The site on the addiction module toxin RelE poses a problem of mixed chemistry. Hydrophobic side chains lie exposed where a helix runs beside a strand, with lysines toward one end of the patch and carboxylates toward the other. A binder has to cover the greasy part without burying charged or backbone polar groups that it cannot partner.

Our binder is a nanobody, with residues numbered sequentially along each chain rather than by an antibody scheme. Nobody has measured binding here; all structures and outcomes are computed predictions.

Target sequence: MSFSISTLPLFDKQAKRLAKKYPSIKNDLAELIEKLADEPEQGTALGNGFYKIRLAIASKGKGKSGGARVITYVKVAHNNVYLTSIFDKSEKSTITDKELEQIFKLVP

Starting nanobody: EVQLLESGGGEVQPGGSLRLSCAASGFTISSYSMSWYRQAPGKQREWVSVIRKDGEIRYAESVKGRFTISRDNAKNTLYLQMSSLRAEDTAVYYCVRPSVTVFDFNFKLTDYWGQGTLVTVKP

Predicted starting complex, target first:
């Protein structure tokens, strides 16, 4: 496999919370992780190795553009992708540079 | 049990063409995403192309316009048509069924790999 995929404890907590609201979340994430293993630099670049990826939530119904956002950190030199944060777009519109700085401190 | 058997590799001159085949058994190929990877001597494995279960097709930038992935569901076989081959395409090509196992949000990649078929593009 070209890239390994890891999650941060912050991401795990956030994903578990969303899964209570949207039963499809585990499968939606599994499909994304499969794609990230092939193509790790997906989504909108946020700088310093961070990306923001739109995640469609199957249990939200077809055509819902306000799904979730997954924040990744791509460590190309070590072939690692970290899933760092996930949030429902309807609850949080964006992620700030200060938030990314705090997340970076949690990356191994 | 899942088995993937690649064939069709060989020696070819620059600009030439080859078609690789991957015979799958133990599962229905159309129910999974299927990928090609390659590994050149002394290099890391490199993703080449994928055909997803919903039919979406993607290629690595280095092969776009030259390689075509396809599958024949009746024969349970994945193909990679390679054209305009270059020296840098020399590699062992692997058929891969990517898979992700989920355990309490601990995701694990559980890919199945064939043994590979060698493609050599002569200088």

At the outset, CDR3 lies across the hydrophobic patch, while CDR1, CDR2 and the framework meet the acidic stretch around RelE Glu34, Asp38 and Glu39. The framework also reaches RelE Ser2 and Asn79. Every swap is made in the nanobody, starting from the best design so far, which I call the reference.

Trial 1 swaps Phe107 to Ser and Asp111 to Arg in CDR3. The phenylalanine rests on RelE Leu29, Ala30 and Ile33, the aspartate on RelE Met1. Together the swaps yield a much tighter predicted binder, which becomes the reference. Ser107 only grazes the target, but Arg111 hydrogen bonds to RelE Ser2 and the backbone of Phe3 and Ala37, and framework Arg45 pairs its backbone with that of Ser2. These polar links plausibly outweigh the lost ring, though neither swap can be credited separately.

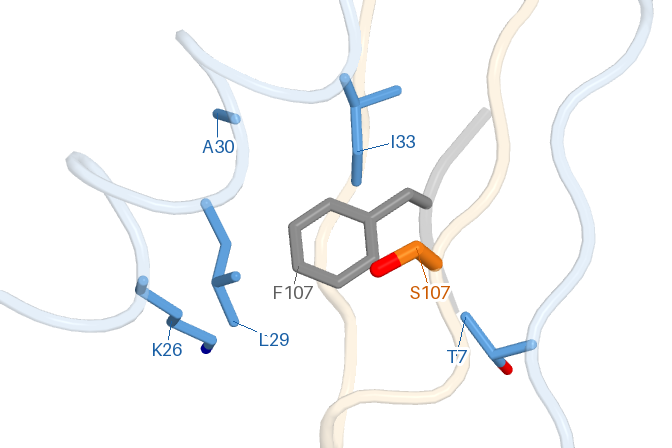
Phe107 to Ser near RelE Thr7, Leu29, Ala30 and Ile33, with the old side chain gray, the new one orange and target residues blue. Each close-up shows one of several predicted models, with close polar atoms joined by dashes; the text counts only contacts that most of the models share.

Trial 2 swaps Val102 to Leu and Lys108 to Gly. The valine touches RelE Ala30 and Lys26, hydrogen bonding to the latter through its backbone; Lys108 has no regular partner. Predicted affinity falls far below the reference, and the nanobody can no longer be placed reliably. Glycine may make CDR3 too flexible, but there are no contacts to check that against.

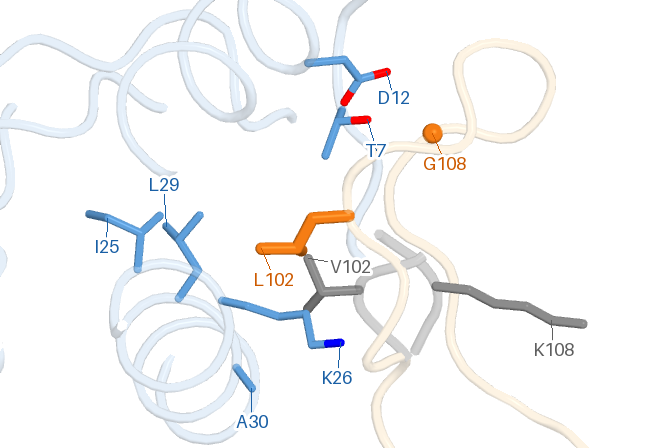
Val102 to Leu and Lys108 to Gly, with RelE Thr7, Asp12, Lys26 and Ala30.

Trial 3 pairs Lys108 to Gly with Pro98 to Leu, at the start of CDR3, where the proline lies against RelE Glu34. This combination is predicted to be unfavorable for binding. Leu98 hardly reaches the glutamate, and the nanobody's Phe105 loses RelE Ala15, Lys16 and Ala19. Losses that far along the loop suggest it has shifted, perhaps because of the glycine.

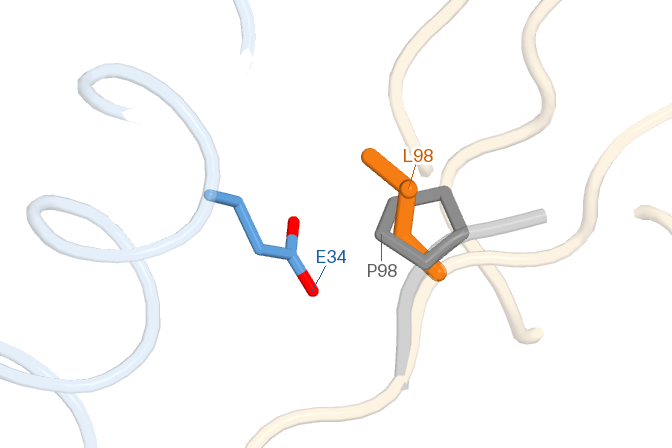
Pro98 to Leu beside RelE Glu34.

Trial 4 swaps Phe105 to Pro, replacing a ring that touches RelE Ala15, Lys16, Ala19, Ile25 and Lys26. The modelled interaction gains strength, and this variant becomes the reference. Pro105 makes no lasting contact, but its neighbor Phe103 now settles on RelE Ala15 and Lys16. Proline restricts the backbone, and probably favors a turn that presents this other ring to the patch.

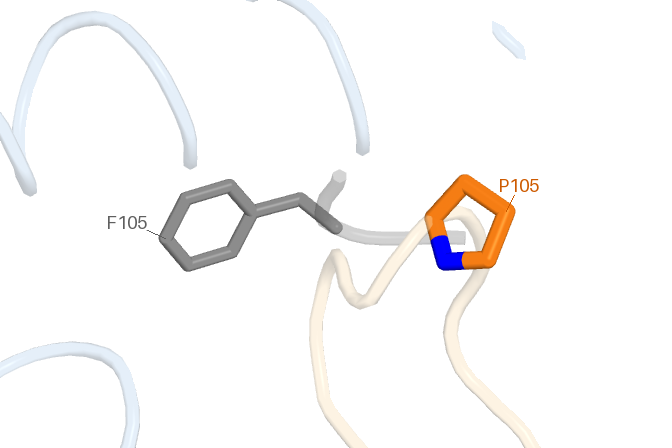
Phe105 to Pro, with the old binder superimposed on the new pose.

Trial 5 swaps Arg52 to Gln and Val100 to Tyr. Arg52, in CDR2, lies along RelE Lys35 and forms a salt bridge with Asp38; Val100 nestles among RelE Ala30, Ile33 and Glu34. The pair yields a far looser predicted binder, with no dependable placement. Glutamine gives up the charge and tyrosine may be too large for the valine's niche, so either could be responsible.

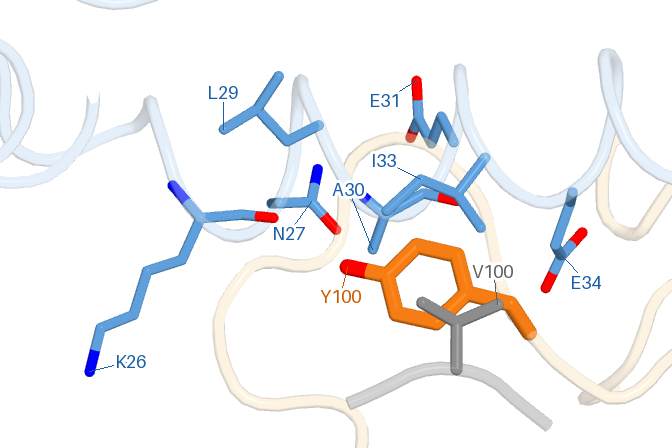
Val100 to Tyr, overlaid on the earlier pose near RelE Ala30, Ile33 and Glu34.

Trial 6 swaps Pro98 to Arg and Phe103 to Asp. The proline touches RelE Glu34, and the ring sits among RelE Asp12, Ala15, Lys16 and Lys26. Computed affinity decreases relative to the reference. Arg98 forms salt bridges with RelE Glu34 and Asp38, but Asp103 comes away from the target, and framework Tyr37 loses its hydrogen bond to Asp38. The new ion pairs apparently cannot repay the lost aromatic packing.

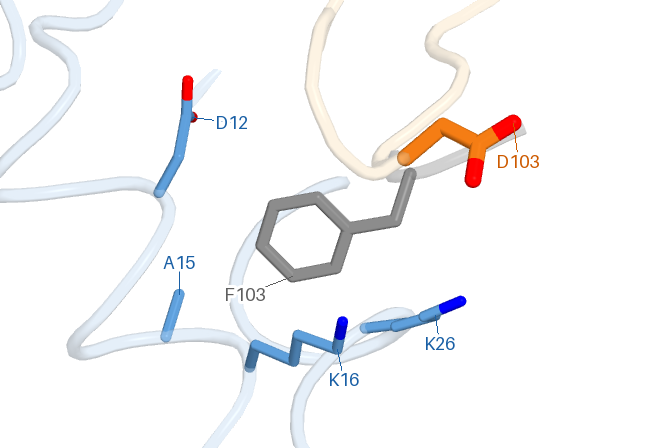
Phe103 to Asp, with RelE Asp12, Ala15, Lys16 and Lys26.

Trial 7 swaps Ser35 to Pro in CDR1 and Arg52 to Ser. Ser35 just brushes RelE Asp38, the arginine's salt bridge partner. The change is predicted to be strongly unfavorable, and no trustworthy complex emerges. Serine cannot replace the arginine's reach or charge, and proline, lacking an amide hydrogen, may also disturb the nanobody's fold.

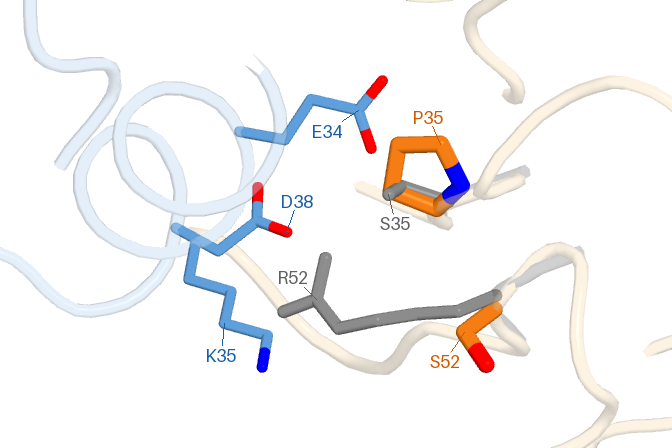
Arg52 to Ser and Ser35 to Pro, overlaid on the earlier pose by RelE Glu34, Lys35 and Asp38.

Trial 8 swaps Phe103 to Leu and Ser107 to Leu. The ring occupies the patch around RelE Ala15, while the serine lightly touches RelE Thr7. The modelled interaction loses much of its strength, and its geometry becomes uncertain. Leucine may cover the patch less well than a flat ring, or crowd the strand at position 107; this trial cannot distinguish them.

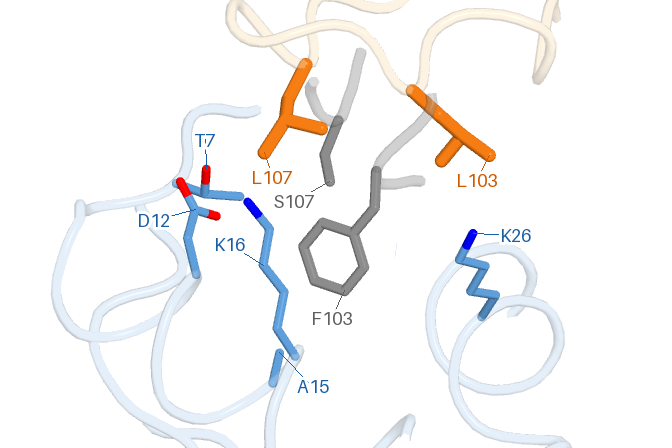
Phe103 to Leu and Ser107 to Leu, overlaid on the earlier pose with RelE Thr7, Asp12, Ala15, Lys16 and Lys26.

Trial 9 swaps Ser31 to Thr, at a CDR1 position with no persistent target contact. It yields a binder predicted to be about equivalent to the reference, and is not kept. Threonine finds no partner either, so its extra methyl group presumably sits outside the interface.

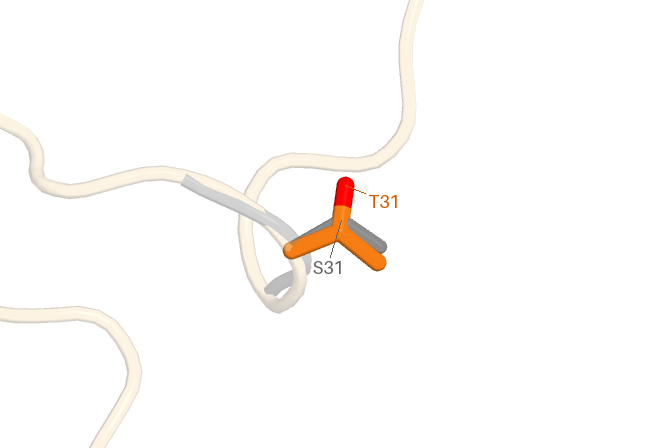
Ser31 to Thr, with no target residue near enough to draw.

Trial 10 swaps Val50 to Tyr in CDR2 and Arg111 to Thr. The valine skims RelE Asp38, and the arginine hydrogen bonds to the backbone of RelE Phe3 and Ala37. Expected affinity drops steeply, leaving no reliable binding mode. Threonine is probably too short to span those backbone groups, although a bulky tyrosine could do its own damage.

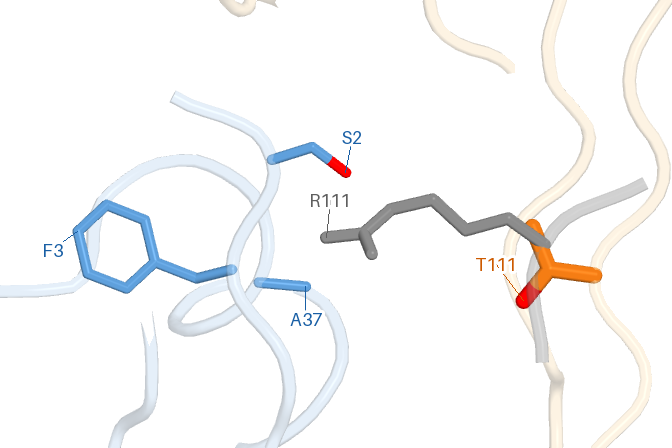
Arg111 to Thr, overlaid on the earlier pose near RelE Ser2, Phe3 and Ala37.

Trial 11 swaps Arg52 to Tyr and Phe103 to Met, changing the partners of RelE Asp38 and of the patch around its Ala15. The pair is computed to be highly unfavorable for binding, and the complex is too uncertain to read. A salt bridge and an aromatic ring are removed at once, and either loss might suffice.

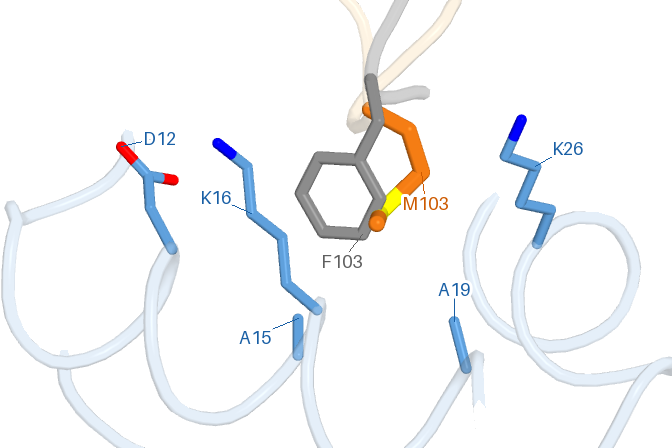
Phe103 to Met, with RelE Asp12, Ala15, Lys16, Ala19 and Lys26.

Trial 12 swaps Arg111 to Thr alone, again replacing the link to the backbone of RelE Phe3 and Ala37. The predicted interaction weakens drastically against the reference, with no settled pose. So this swap is damaging even without Tyr50. Arginine's length and its several hydrogen bond donors probably let it fasten the target's N-terminal segment and helix end at once.

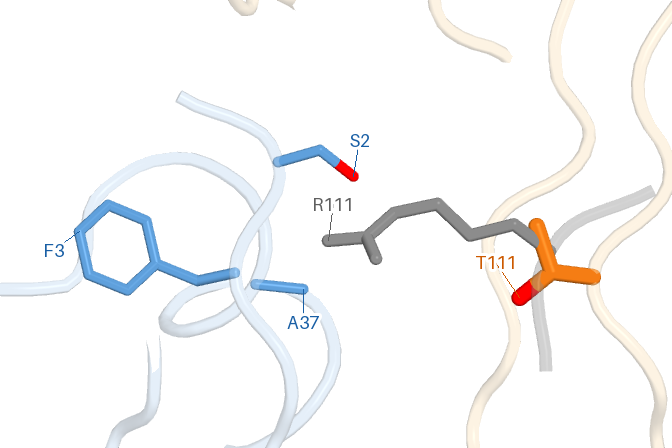
The single swap Arg111 to Thr, overlaid on the earlier pose with RelE Ser2, Phe3 and Ala37.

Trial 13 swaps Arg52 to Asp and Leu109 to Met. The arginine pairs with RelE Asp38, and the leucine lies against RelE Ile5 and Ala37. These swaps yield a much looser predicted binder that cannot be positioned with confidence. Aspartate would face another carboxylate, making repulsion a likely cause, but methionine may also fit poorly.

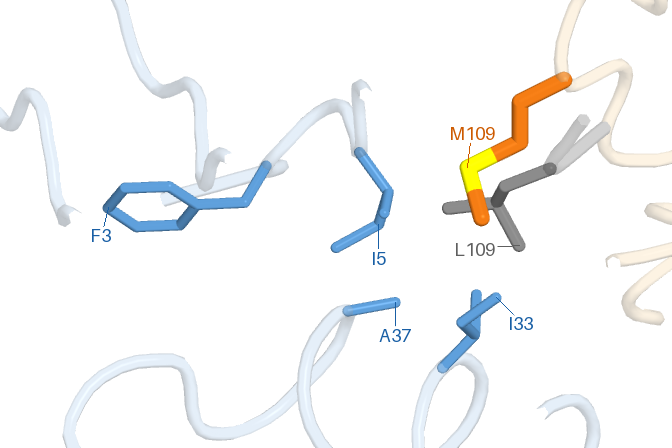
Leu109 to Met, overlaid on the earlier pose among RelE Phe3, Ile5, Ile33 and Ala37.

Trial 14 swaps Pro98 to Leu and Val102 to Leu. The proline contacts RelE Glu34, the valine RelE Lys26, Leu29 and Ala30. Predicted affinity increases, and both swaps enter the reference. The leucines themselves explain little: Leu98 grazes the glutamate and Leu102 keeps only the lysine. However, the nanobody's Ser107 now pairs backbones with RelE Thr7, and its Arg58 moves a salt bridge from RelE Glu39 to Asp38, which loses its bond to framework Tyr37. I suspect CDR3 has reseated against the strand. Each leucine earlier fared poorly alongside Gly108, which implicates the glycine, though those variants also lacked Pro105.

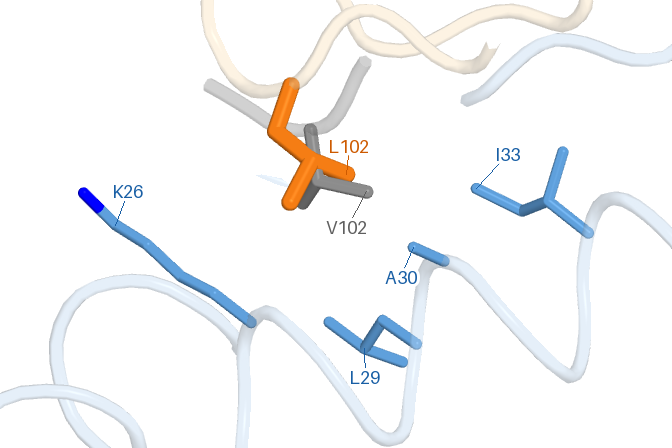
Val102 to Leu beside RelE Lys26, Leu29, Ala30 and Ile33.

Trial 15 swaps only Phe103 to Val, at the contact with RelE Asp12, Ala15, Lys16 and Lys26. The swap is predicted to be very unfavorable. Valine fails to hold the patch, and the nanobody's Ser107 and Arg45 lose their backbone pairing with RelE Thr7 and Ser2. A broad ring suits an alanine flanked by the aliphatic stems of lysines, and seems to steady the wider interface too.

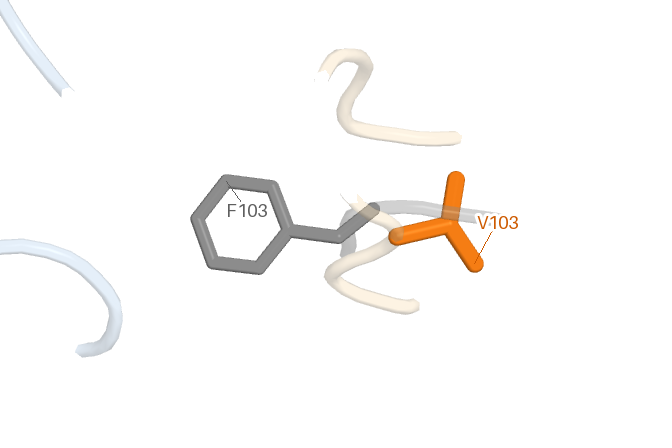
Phe103 to Val, with the old binder superimposed on the new pose.

Trial 16 swaps Leu109 to Asp. The leucine pairs its backbone with RelE Ile5 and tucks its side chain among Ile5, Ile33, Glu34 and Ala37 of the target. The modelled interaction loses a great deal of strength, and no credible pose remains. Burying a carboxylate in a mostly hydrophobic groove, beside a glutamate, is probably too costly.

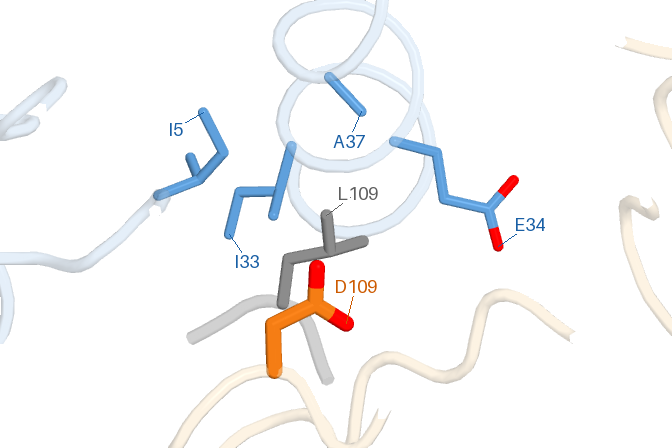
Leu109 to Asp, overlaid on the earlier pose among RelE Ile5, Ile33, Glu34 and Ala37.

Trial 17 swaps Leu109 to Ile in that same groove between strand and helix. It yields a far looser binder in the prediction. Isoleucine keeps RelE Ile5 and Ile33 but loses Glu34 and Ala37, and the backbone pairing at nanobody positions 107 and 109 disappears. With size and hydrophobicity essentially unchanged, the likely trouble is branching closer to the backbone.

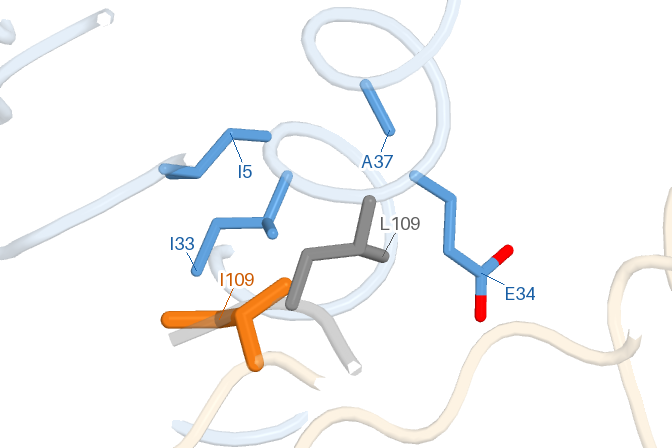
Leu109 to Ile, with RelE Ile5, Ile33, Glu34 and Ala37.

Trial 18 swaps Pro105 to Ala and Arg111 to Gly. The proline makes glancing contact with RelE Asp12, and the arginine bonds to the backbone of RelE Phe3. Computed affinity decreases sharply, and the placement becomes unreliable. Losing the arginine could account for this, as in trial 12, though alanine may also relax the turn.

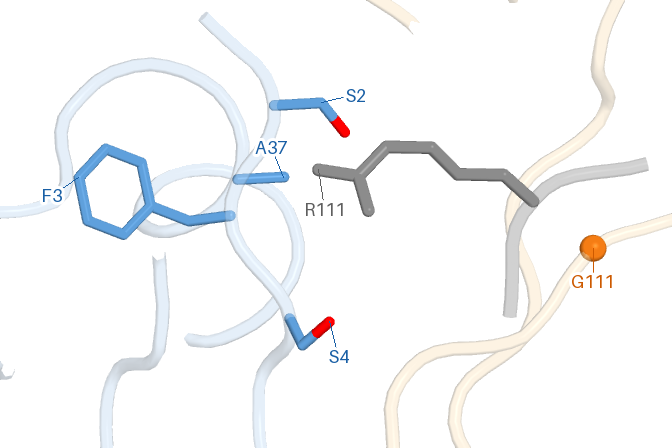
Arg111 to Gly near RelE Ser2, Phe3, Ser4 and Ala37.

Trial 19 swaps Ser33 to Arg in CDR1 and Pro105 to His. The serine hydrogen bonds to RelE Glu34, while the proline brushes RelE Asp12. The pair is predicted to be strongly unfavorable for binding. Arg33 reaches the backbone of RelE Glu34 and forms a salt bridge with Asp38, but His105 finds no stable partner, and framework Gln44 and Arg45 lose hydrogen bonds to RelE Asn79 and Ser2. Either the longer side chain or an altered turn may tilt the framework away.

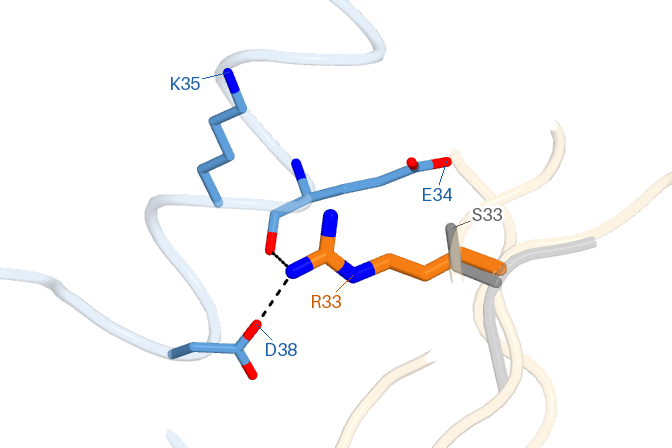
Ser33 to Arg beside RelE Glu34, Lys35 and Asp38.

The best design is therefore the one from trial 14, carrying Pro98 to Leu, Val102 to Leu, Phe105 to Pro, Phe107 to Ser and Asp111 to Arg. It is predicted to bind far better than the starting nanobody, through a confidently modelled interface.

Final nanobody: EVQLLESGGGEVQPGGSLRLSCAASGFTISSYSMSWYRQAPGKQREWVSVIRKDGEIRYAESVKGRFTISRDNAKNTLYLQMSSLRAEDTAVYYCVRLSVTLFDPNSKLTRYWGQGTLVTVKP

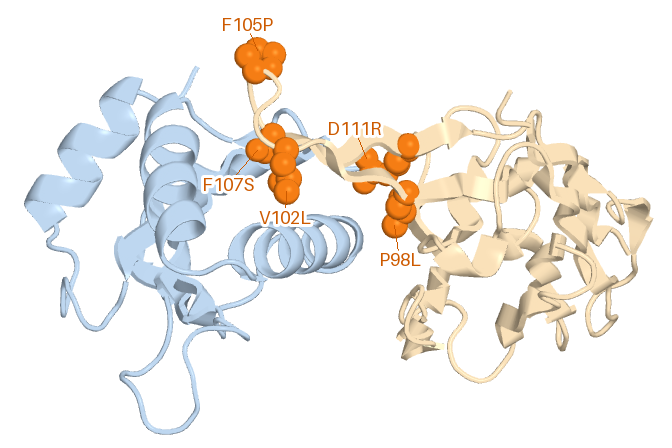
The final complex, with RelE pale blue, the nanobody pale orange and side chains that differ from the start as orange spheres.

What the predictions favor against RelE is a CDR3 that pairs its backbone with the target's strand at Ile5 and Thr7, held there by well-fitted side chains. The clearest preferences are an aromatic ring at nanobody position 103 for the patch around RelE Ala15, leucine specifically at 109 for the groove between strand and helix, and arginine at 111 to reach the backbone of RelE Phe3. Proline at 105 helps, apparently by shaping the loop. On the weaker evidence of paired swaps, the predictions also favor a small polar residue at 107, a compact valine at 100, and Arg52, which joins the nanobody's Arg58 at RelE Asp38.

They disfavor a small or acidic residue at 103, a carboxylate or beta branch at 109, a short side chain at 111 and probably glycine at 108. Extra salt bridges to the acidic stretch do not rescue variants that give up aromatic packing or backbone hydrogen bonds, so those are the contacts to protect first.